# Editing an antibody Fv against a bacterial Imm33-like domain-containing protein

The target, an Imm33-like domain-containing protein: MNTVTAQIALCQQYGAAYVPSNEQLKVGLSRSVAEGVRPIHGVRYAPEADTTGWYIWAGEFSLADDFFQPVHLAHLTAWAPQVQPYLGLGPGWRFILDPEEDYVDVWFDDSLGVLT

The starting Fv, with VH and VL each numbered sequentially: VH: QVQLVESGGGVVRPGRSLRLSCAASGFRISYHYTNWVRQAPGKGLEWVAYISMDRKEIYYRDSVKGRFTISRDDSKNTLYLQMNSLRTEDTAVYYCARNDVNVPPTGKGDIVITVWGLGTTVTVSS VL: DIVMTQSPLSLSVTPGEPASISCRSSQSVLDKNGINFLDWYLQKPGHSPQLLIYLASIRGSGVPDRFSGSGSGTEYTLKISRVEAEDVGVYYCMQVYEFPLTFGQGTKLEIK

The two are predicted to dock like this:
């Protein structure tokens, strides 16, 4: 199944509008995602100039200044391809994923600064 | 669907012990930060204890350190508070609470209590 | 420990009128990156608490836009632009800047 088709189908499953994530734009990504840590968390804010609006981390959250690094989306999908179907969820959407545990939790959070 | 249900409260004499349980449903408790918060009769909210996802960061309010132990059994999806050497000032409704991580666009997050349990009552009296 | 002080401790408001609750911390809860680690909760009569505002100014999920938060450093304010009957309860500020986490003593809001 191609990426766009999978993302649209997942958005339909949750009643979400499809909002594509441009692979050349940035996400805030923790190093732990590339290290294979689980679970993987994601939250999406409204996109800004050079960002998709996604912040993605794995395991423990940290307030350290360097916890999130800006990387192009393509790096996220290379390190954690299991996230790719969820990247079409629009601002206000969030998830927790653990593929090894067959765990998926996806929900809308209007506190992420999204108007309907 | 997301729910926290506390149990194990009761009436006990000073110096005795109780173990509170908090059963989580609709989510996996180990994927969230969790707290205990209490409220004495007619009084305000008081934070009691905190445990991180990996259990490596555990904090207590000073008045319960050495007497209370927060723990979690991930196979049962349940948070616990072991309360030893209970005192009359420990009388309260005890809530378990789930935190979510909210990350504003600045890249800094907050660990925010978004789900509260129903509460269980502990009464310590002679 | 950071002491959180709310004022007033109670207020009685005519429906449709605004309300304002202040919260002062004994030390700054603003971090070096400009983040105010202060949350607001409402406990309605007979219910568990619920989130209203986090990081001083961001509304929690499902919270009506008549609620707003502001402030920085040691002084924070919760405002209700038009009080409704369902807004009765006790309002708490909470600092989440450092352990031990601490609440204000609460502000009881009643309808006149």
């Amino acid at each position: 199944m191609n990426t766009v088709t999978a993302q649209i189908a997942l958005c339909q499953q949750y009643g979400a509008a499809y909002v594509p994530s441009n692979e050349q734009l940035k996400v805030g990504l923790s190093r732990s995602v590339a290290e294979g840590v689980r679970p993987i968390h994601g939250v999406r804010y409204a996109p800004e100039a050079d960002t998709t609006g996604w912040y993605i981390w794995a395991g423990e959250f940290s307030l350290a200044d360097d916890f999130f690094q800006p990387v192009h989306l393509a790096h996220l999908t290379a390190w954690a391809p299991q996230v790719q179907p969820y990247l079409g969820l629009g601002p206000g959407w969030r998830f927790i994923l653990d593929p090894e545990e067959d765990y998926v939790d996806v929900w809308f959070d209007d506190s992420l600064g999204v108007l309907t | 669907q997301v729910q926290l249900v506390e149990s194990g409260g009761g009436v006990v004499r000073p110096g005795r012990s109780l173990r509170l349980s908090c059963a989580a449903s609709g989510f996996r408790i180990s994927y969230h930060y969790t707290n205990w918060v209490r409220q004495a009769p007619g009084k305000g909210l008081e934070w009691v204890a905190y445990i991180s996802m990996d259990r490596k960061e555990i904090y207590y309010r000073d008045s319960v350190k050495g007497r209370f132990t927060i723990s979690r059994d991930d196979s049962k999806n349940t948070l616990y508070l072991q309360m030893n050497s209970l005192r009359t000032e420990d009388t309260a409704v005890y809530y378990c609470a789930r935190n979510d991580v909210n990350v504003p666009p600045t890249g800094k997050g907050d660990i925010v209590i978004t789900v509260w349990g129903l509460g269980t009552t502990v009464t310590v009296s002679s | 420990d950071i002491v959180m002080t709310q004022s007033p401790l109670s207020l009685s408001v005519t429906p449709g009128e605004p309300a304002s609750i202040s919260c002062r911390s004994s030390q700054s809860v603003l971090d070096k990156n400009g983040i105010n680690f202060l949350d607001w909760y409402l406990q309605k009569p007979g219910h568990s608490p619920q989130l209203l505002i986090y990081l001083a100014s961001i509304r929690g999920s499902g919270v009506p836009d008549r609620f707003s938060g502001s402030g920085s450093g040691t002084e924070y304010t919760l405002k209700i632009s038009r009080v409704e009957a369902e807004d009765v309860g006790v309002y708490y500020c909470m600092q989440v800047y450092e352990f031990p986490l601490t609440f204000g003593q609460g502000t009881k809001l009643e309808i006149k």

All structures and outcomes here are computed, with each verdict resting on the score of a predicted interface rather than an experiment.

## CDR-H1 and CDR-H3

What follows from VH Y31A/G109A, in CDR-H1 and CDR-H3? The pair is predicted to destabilize the complex greatly. VH Y31 originally lies against the target's P39, I96, D98 and Y103 (residues without a chain label are always the target's) and hydrogen-bonds to D98, while VH G109 only grazes F61 and L63. Losing the ring is a plausible cause, but the variant cannot be placed reliably.

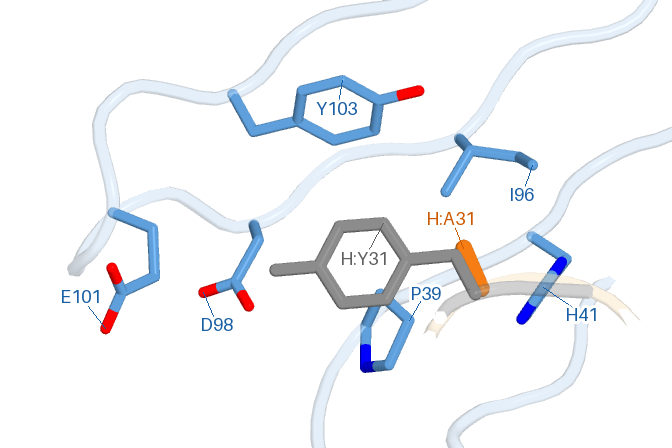
VH Y31A near P39, I96, D98 and Y103, with the old side chain gray, the new one orange and target residues blue. Each close-up shows one of several predicted models, with close polar atoms joined by dashes; the text follows the consensus of the predictions, so the two can differ.

How do the bulkier CDR-H3 residues of VH V101I/T106I/G109L fare? They are inferior by the score. VH L109 reaches F61 and L63, but VH I101 loses valine's packing against W57 and F61 and its backbone hydrogen bond to R94. VH I106 finds no lasting partner.

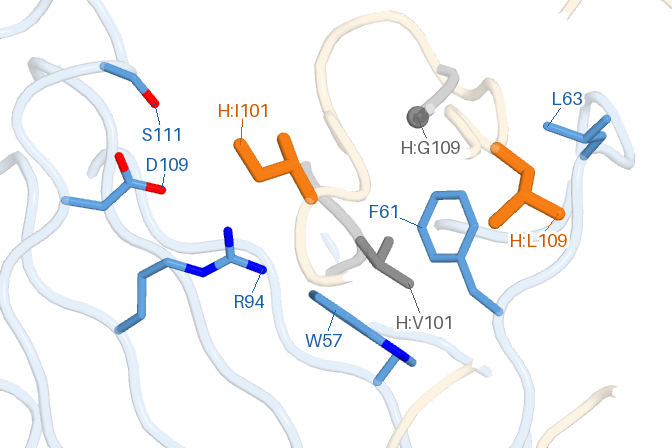
VH V101I/G109L with target W57, F61, L63 and R94.

## Around the target's D65 loop

What happens with VH F27L and VL N33K/R59S? The result is far inferior by the score. In CDR-L1, VL K33 replaces a hydrogen bond to D65 with a salt bridge, while neighboring VL K32 loses its own, suggesting that the lysines compete for one carboxylate. The other edited positions remain marginal contacts.

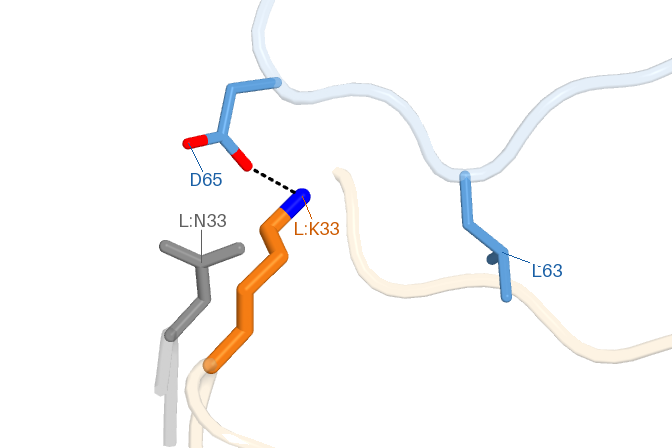
VL N33K beside target L63 and D65.

Does VH G107K/K108R with VL Y54T change the picture? The score is essentially unchanged, and the parent sequence stays. In CDR-H3, VH R108 preserves lysine's salt bridge to D65, while VH K107 makes no steady contact. The VL framework edit removes a hydrogen bond to the S111 backbone.

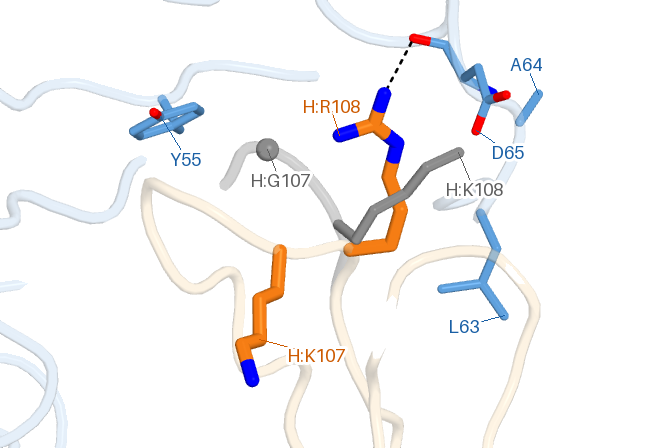
VH G107K/K108R with target Y55, L63 and D65.

## CDR-H3 and the flanking loops

What comes of VH P104V in CDR-H3 with VL S61D in CDR-L2? This round is predicted to stabilize the complex, and both edits enter the parent sequence. VH V104 makes a backbone hydrogen bond to Y45, which proline only brushed. VL D61 trades serine's hydrogen bond to D110 for one to that residue's backbone and packs against D109, despite approaching both negative charges. Either edit could be responsible.

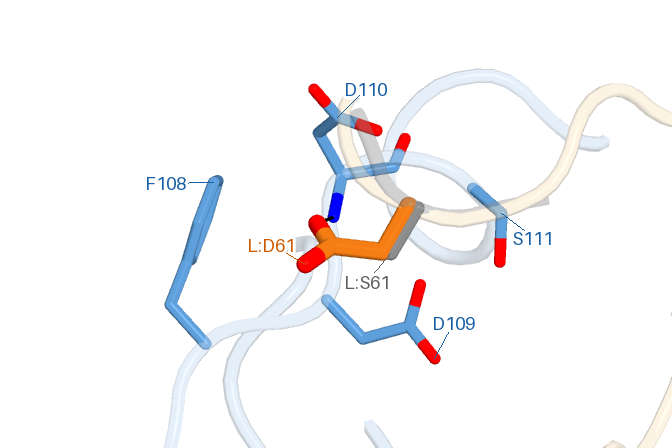
VL S61D beside target D109 and D110.

How does the new parent sequence respond to VH R28H/G107A? Strong destabilization is predicted. In CDR-H1, histidine keeps arginine's contacts with Y103 but loses the E101 salt bridge, as might be expected of a shorter, mostly neutral side chain. VH A107 remains peripheral, though nearby VH V104 and VH P105 lose contacts with Y45.

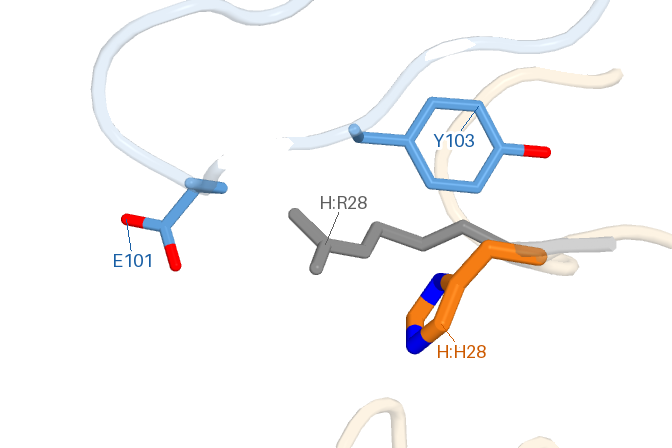
VH R28H with target E101 and Y103.

What if two aromatics turn small and polar, through VH Y31S and VL F37N? By the score, the variant is far inferior. Of tyrosine's partners, serine retains only I96, and CDR-L1 loses both the packing of VL F37 against L63 and the salt bridge from VL K32 to D65. Damage at either site could explain the drop.

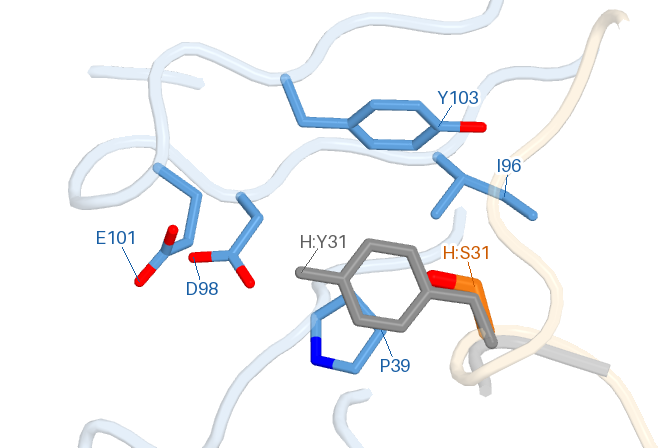
VH Y31S among target P39, I96, D98 and Y103.

What do two leucines, VH R98L and VL F37L, bring? They are predicted to destabilize the complex severely. Beforehand, VH R98 at the base of CDR-H3 only skims W107, and VL F37 rests on L63. No dependable pose emerges afterward, so contacts cannot settle the cause.

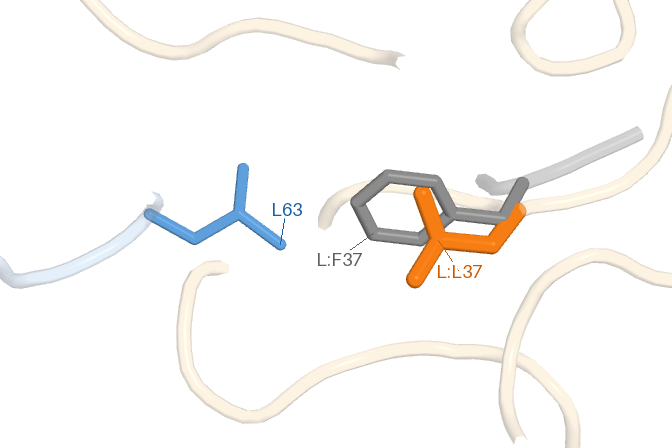
VL F37L beside target L63.

How does VH V103L with VL I35L compare? It is superior by the score and becomes the parent sequence. VH L103 keeps valine's packing against V43, Y45, Y55 and F68, exchanging W57 for F61. Further along CDR-H3, VH G107 and VH K108 gain hydrogen bonds to Y55 and A64, respectively, though VH V104 loses its bond to Y45. VL position 35, in CDR-L1, has no steady contact either way, so a resettled CDR-H3 is a likely but unproven explanation.

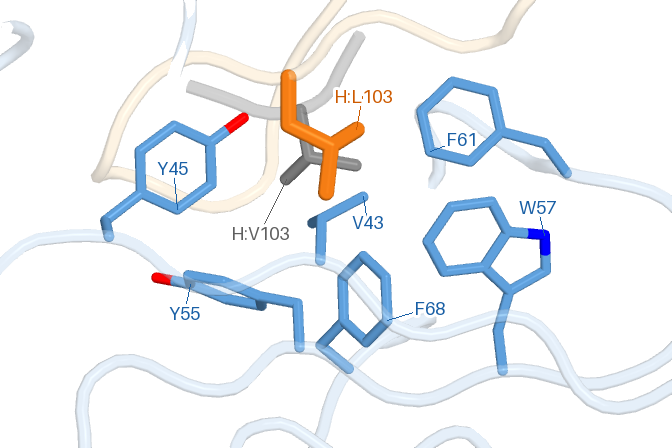
VH V103L among target V43, Y45, Y55, W57, F61 and F68.

What is the effect of VH Y33R/G109L with VL R59K? The combination is predicted to destabilize the complex. VH R33 turns a hydrogen bond to E60 into a salt bridge, and VL K59 stays peripheral. The pose shifts, however: VH L109 takes up much of the hydrophobic patch used by VH L103, which now reaches D109 and S111. Bulk in place of glycine may disturb the loop's fit.

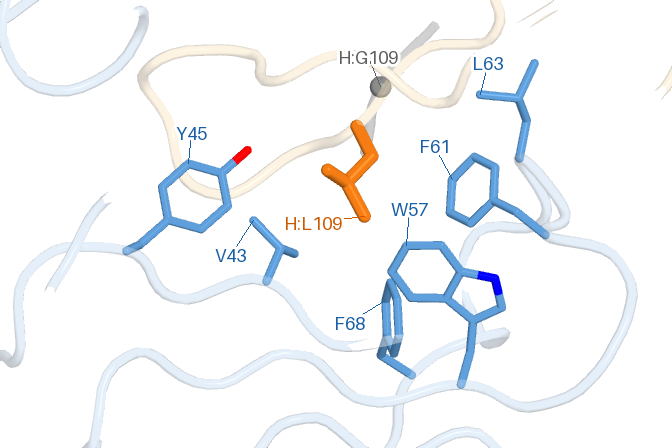
VH G109L with target V43, Y45, W57, F61 and F68.

Where does VH R28V with VL I58W rank? It is far inferior by the score. Valine still touches Y103 but gives up the backbone hydrogen bond to it and the E101 salt bridge. In CDR-L2, tryptophan extends isoleucine's L115 contact to G113 and V114. As with histidine at VH position 28, the missing charge pair may matter.

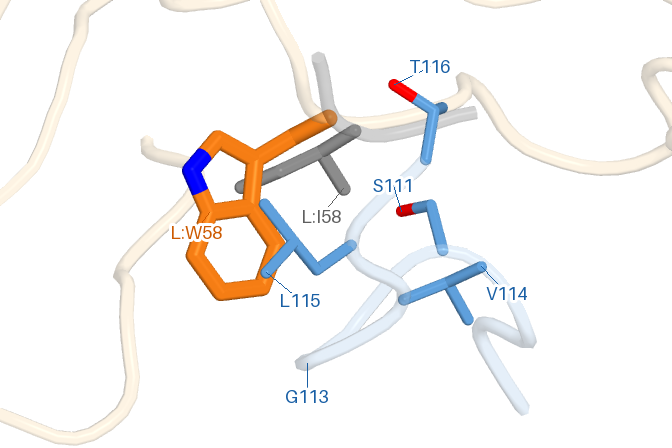
VL I58W along target G113, V114 and L115.

What does VH V101I/L103T do in the middle of CDR-H3? The prediction is a destabilized complex. This time VH I101 keeps valine's contacts. VH T103 adds a hydrogen bond to Y45 but retains only F61 among leucine's packing partners, suggesting that a hydroxyl is poor compensation for nonpolar contact here.

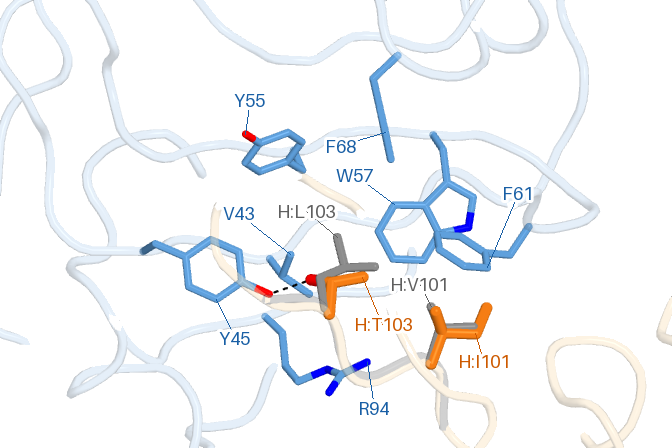
VH V101I/L103T with target Y45, W57, F61 and R94.

## Polar contacts and the target's C-terminal stretch

How is VH H32Y/D100E/N102E received? A large destabilization is predicted. VH Y32 settles against I96, and VH E100 remains marginal. VH E102 replaces asparagine's hydrogen bond to R94 with a salt bridge, but loses L112 and brings negative charge near D109. That repulsion may contribute.

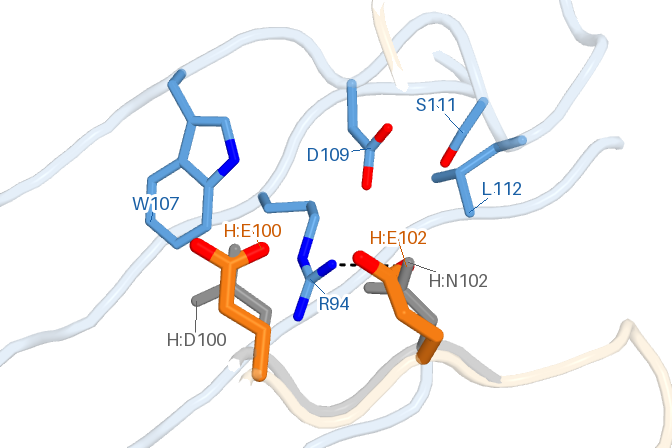
VH D100E/N102E near target R94, D109 and L112.

What about a CDR-H2 charge reversal, VH D54R, together with VL Y54F? The pair is inferior by the score. Arginine removes a like-charge pairing with E60 without forming a salt bridge, and adjacent VH M53 leaves H41. VL F54 still rests on S111 but lacks the hydroxyl that bonded to it. Either loss could count.

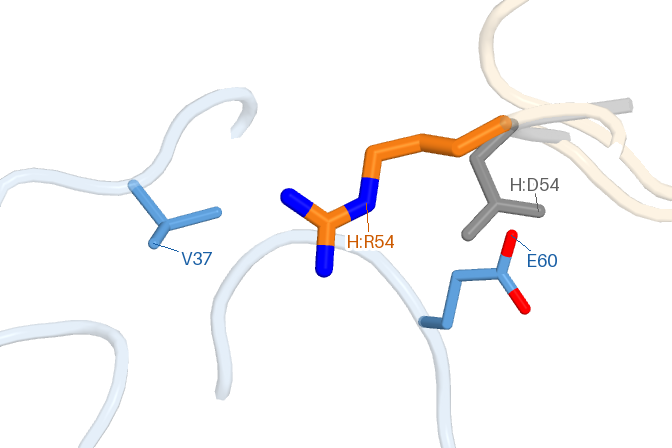
VH D54R with target V37 and E60.

How do VH F27Y and VL I58V/G60S perform? Together they are predicted to destabilize the complex. VH Y27 and VL S60 make only glancing contacts, like their predecessors. The shorter VL V58 no longer reaches L115, and VL G62 loses its backbone hydrogen bond to D110, which suggests a looser fit around CDR-L2.

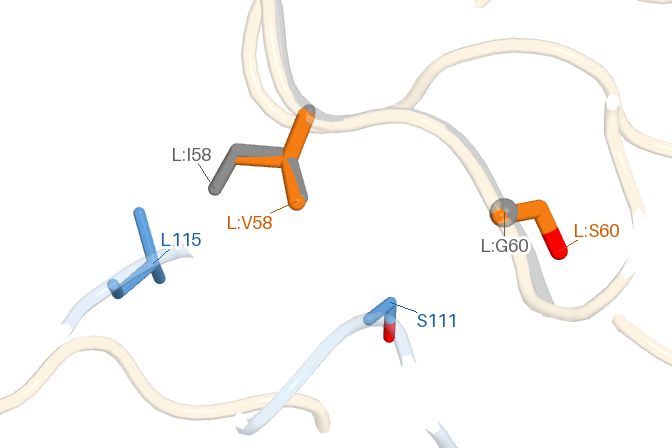
VL I58V/G60S near target S111 and L115.

What results from VH N102K/L103V with VL D61S? This round is superior by the score, and all three edits are kept. VH K102 gives up asparagine's R94 hydrogen bond and L112 packing for a salt bridge to D109 and a hydrogen bond to S111. It sits near positive R94, but VH D100 now pairs with that arginine, perhaps easing the repulsion. The other edits restore starting residues: VH V103 regains W57 while packing less widely, and VL S61 bonds to D110 without bringing a negative charge close to it. No single edit can take the credit.

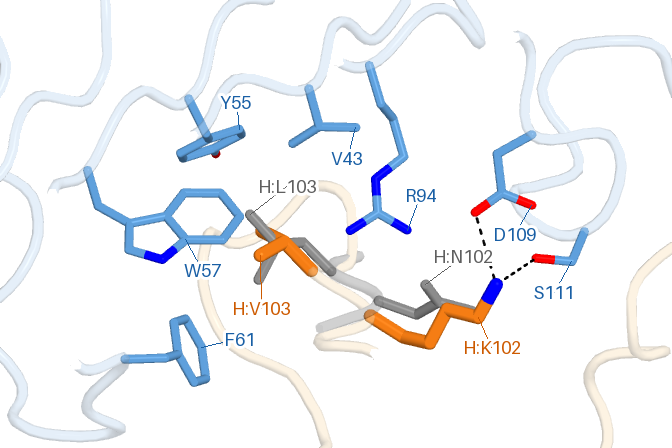
VH N102K/L103V with target W57, F61, R94, D109 and S111.

How does the parent sequence take VH Y31F/Y33T in CDR-H1 with VL S61F in CDR-L2? These edits are predicted to destabilize the complex and are not carried forward. VH F31 still lies against P39, I96, D98 and Y103 but has no hydroxyl to bond to D98. The shorter VH T33 only brushes E60, giving up tyrosine's hydrogen bonds to that residue and to the F61 backbone. VL F61 rests on D110 in place of serine's hydrogen bond. Each edit removes a hydrogen bond to an acidic residue, which may explain the decline, though their shares cannot be separated.

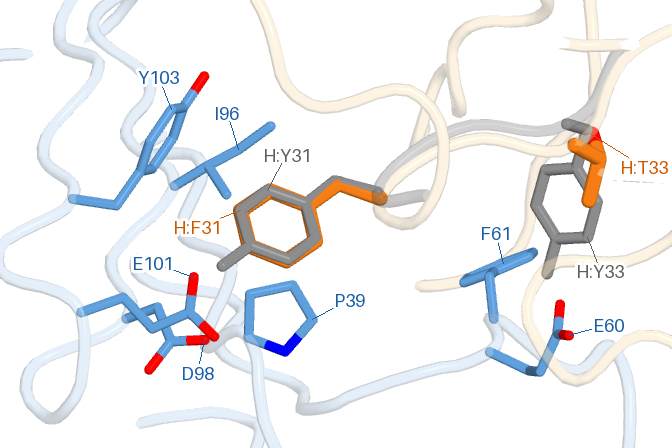
VH Y31F/Y33T with target P39, E60, F61, I96, D98 and Y103.

## What this target wants from a binder

The best design overall: VH: QVQLVESGGGVVRPGRSLRLSCAASGFRISYHYTNWVRQAPGKGLEWVAYISMDRKEIYYRDSVKGRFTISRDDSKNTLYLQMNSLRTEDTAVYYCARNDVKVVPTGKGDIVITVWGLGTTVTVSS VL: DIVMTQSPLSLSVTPGEPASISCRSSQSVLDKNGLNFLDWYLQKPGHSPQLLIYLASIRGSGVPDRFSGSGSGTEYTLKISRVEAEDVGVYYCMQVYEFPLTFGQGTKLEIK

It differs from the start by VH N102K/P104V and VL I35L, and is far superior to it by the score, with a confidently predicted interface.

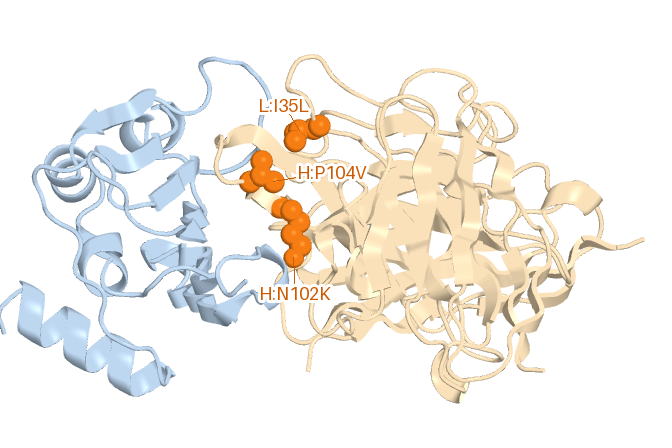
The whole final complex, with the target pale blue, the binder pale orange and side chains that differ from the start as orange spheres.

The predictions favor a nonpolar CDR-H3 center: VH V101 against W57 and F61, and valine or leucine at VH position 103 against V43 and Y55, with the loop's backbone bonding to Y45, Y55 and R94. In CDR-H1, they favor VH R28 for its reach to E101, VH Y31 for both packing and a hydrogen bond to D98, and VH Y33 beside E60.

Around that center, the preferred design meets acidic residues with lysines, VH K102 at D109 and both VH K108 and VL K32 at D65, while the hydroxyls of VL Y54 and VL S61 serve S111 and D110.

Because every round combines edits, the cautions are inferences. The predictions argue against replacing the CDR-H1 arginine or tyrosines, shrinking VL F37, enlarging VH G109, making VH position 103 polar or VH position 102 acidic, and crowding another lysine beside VL K32.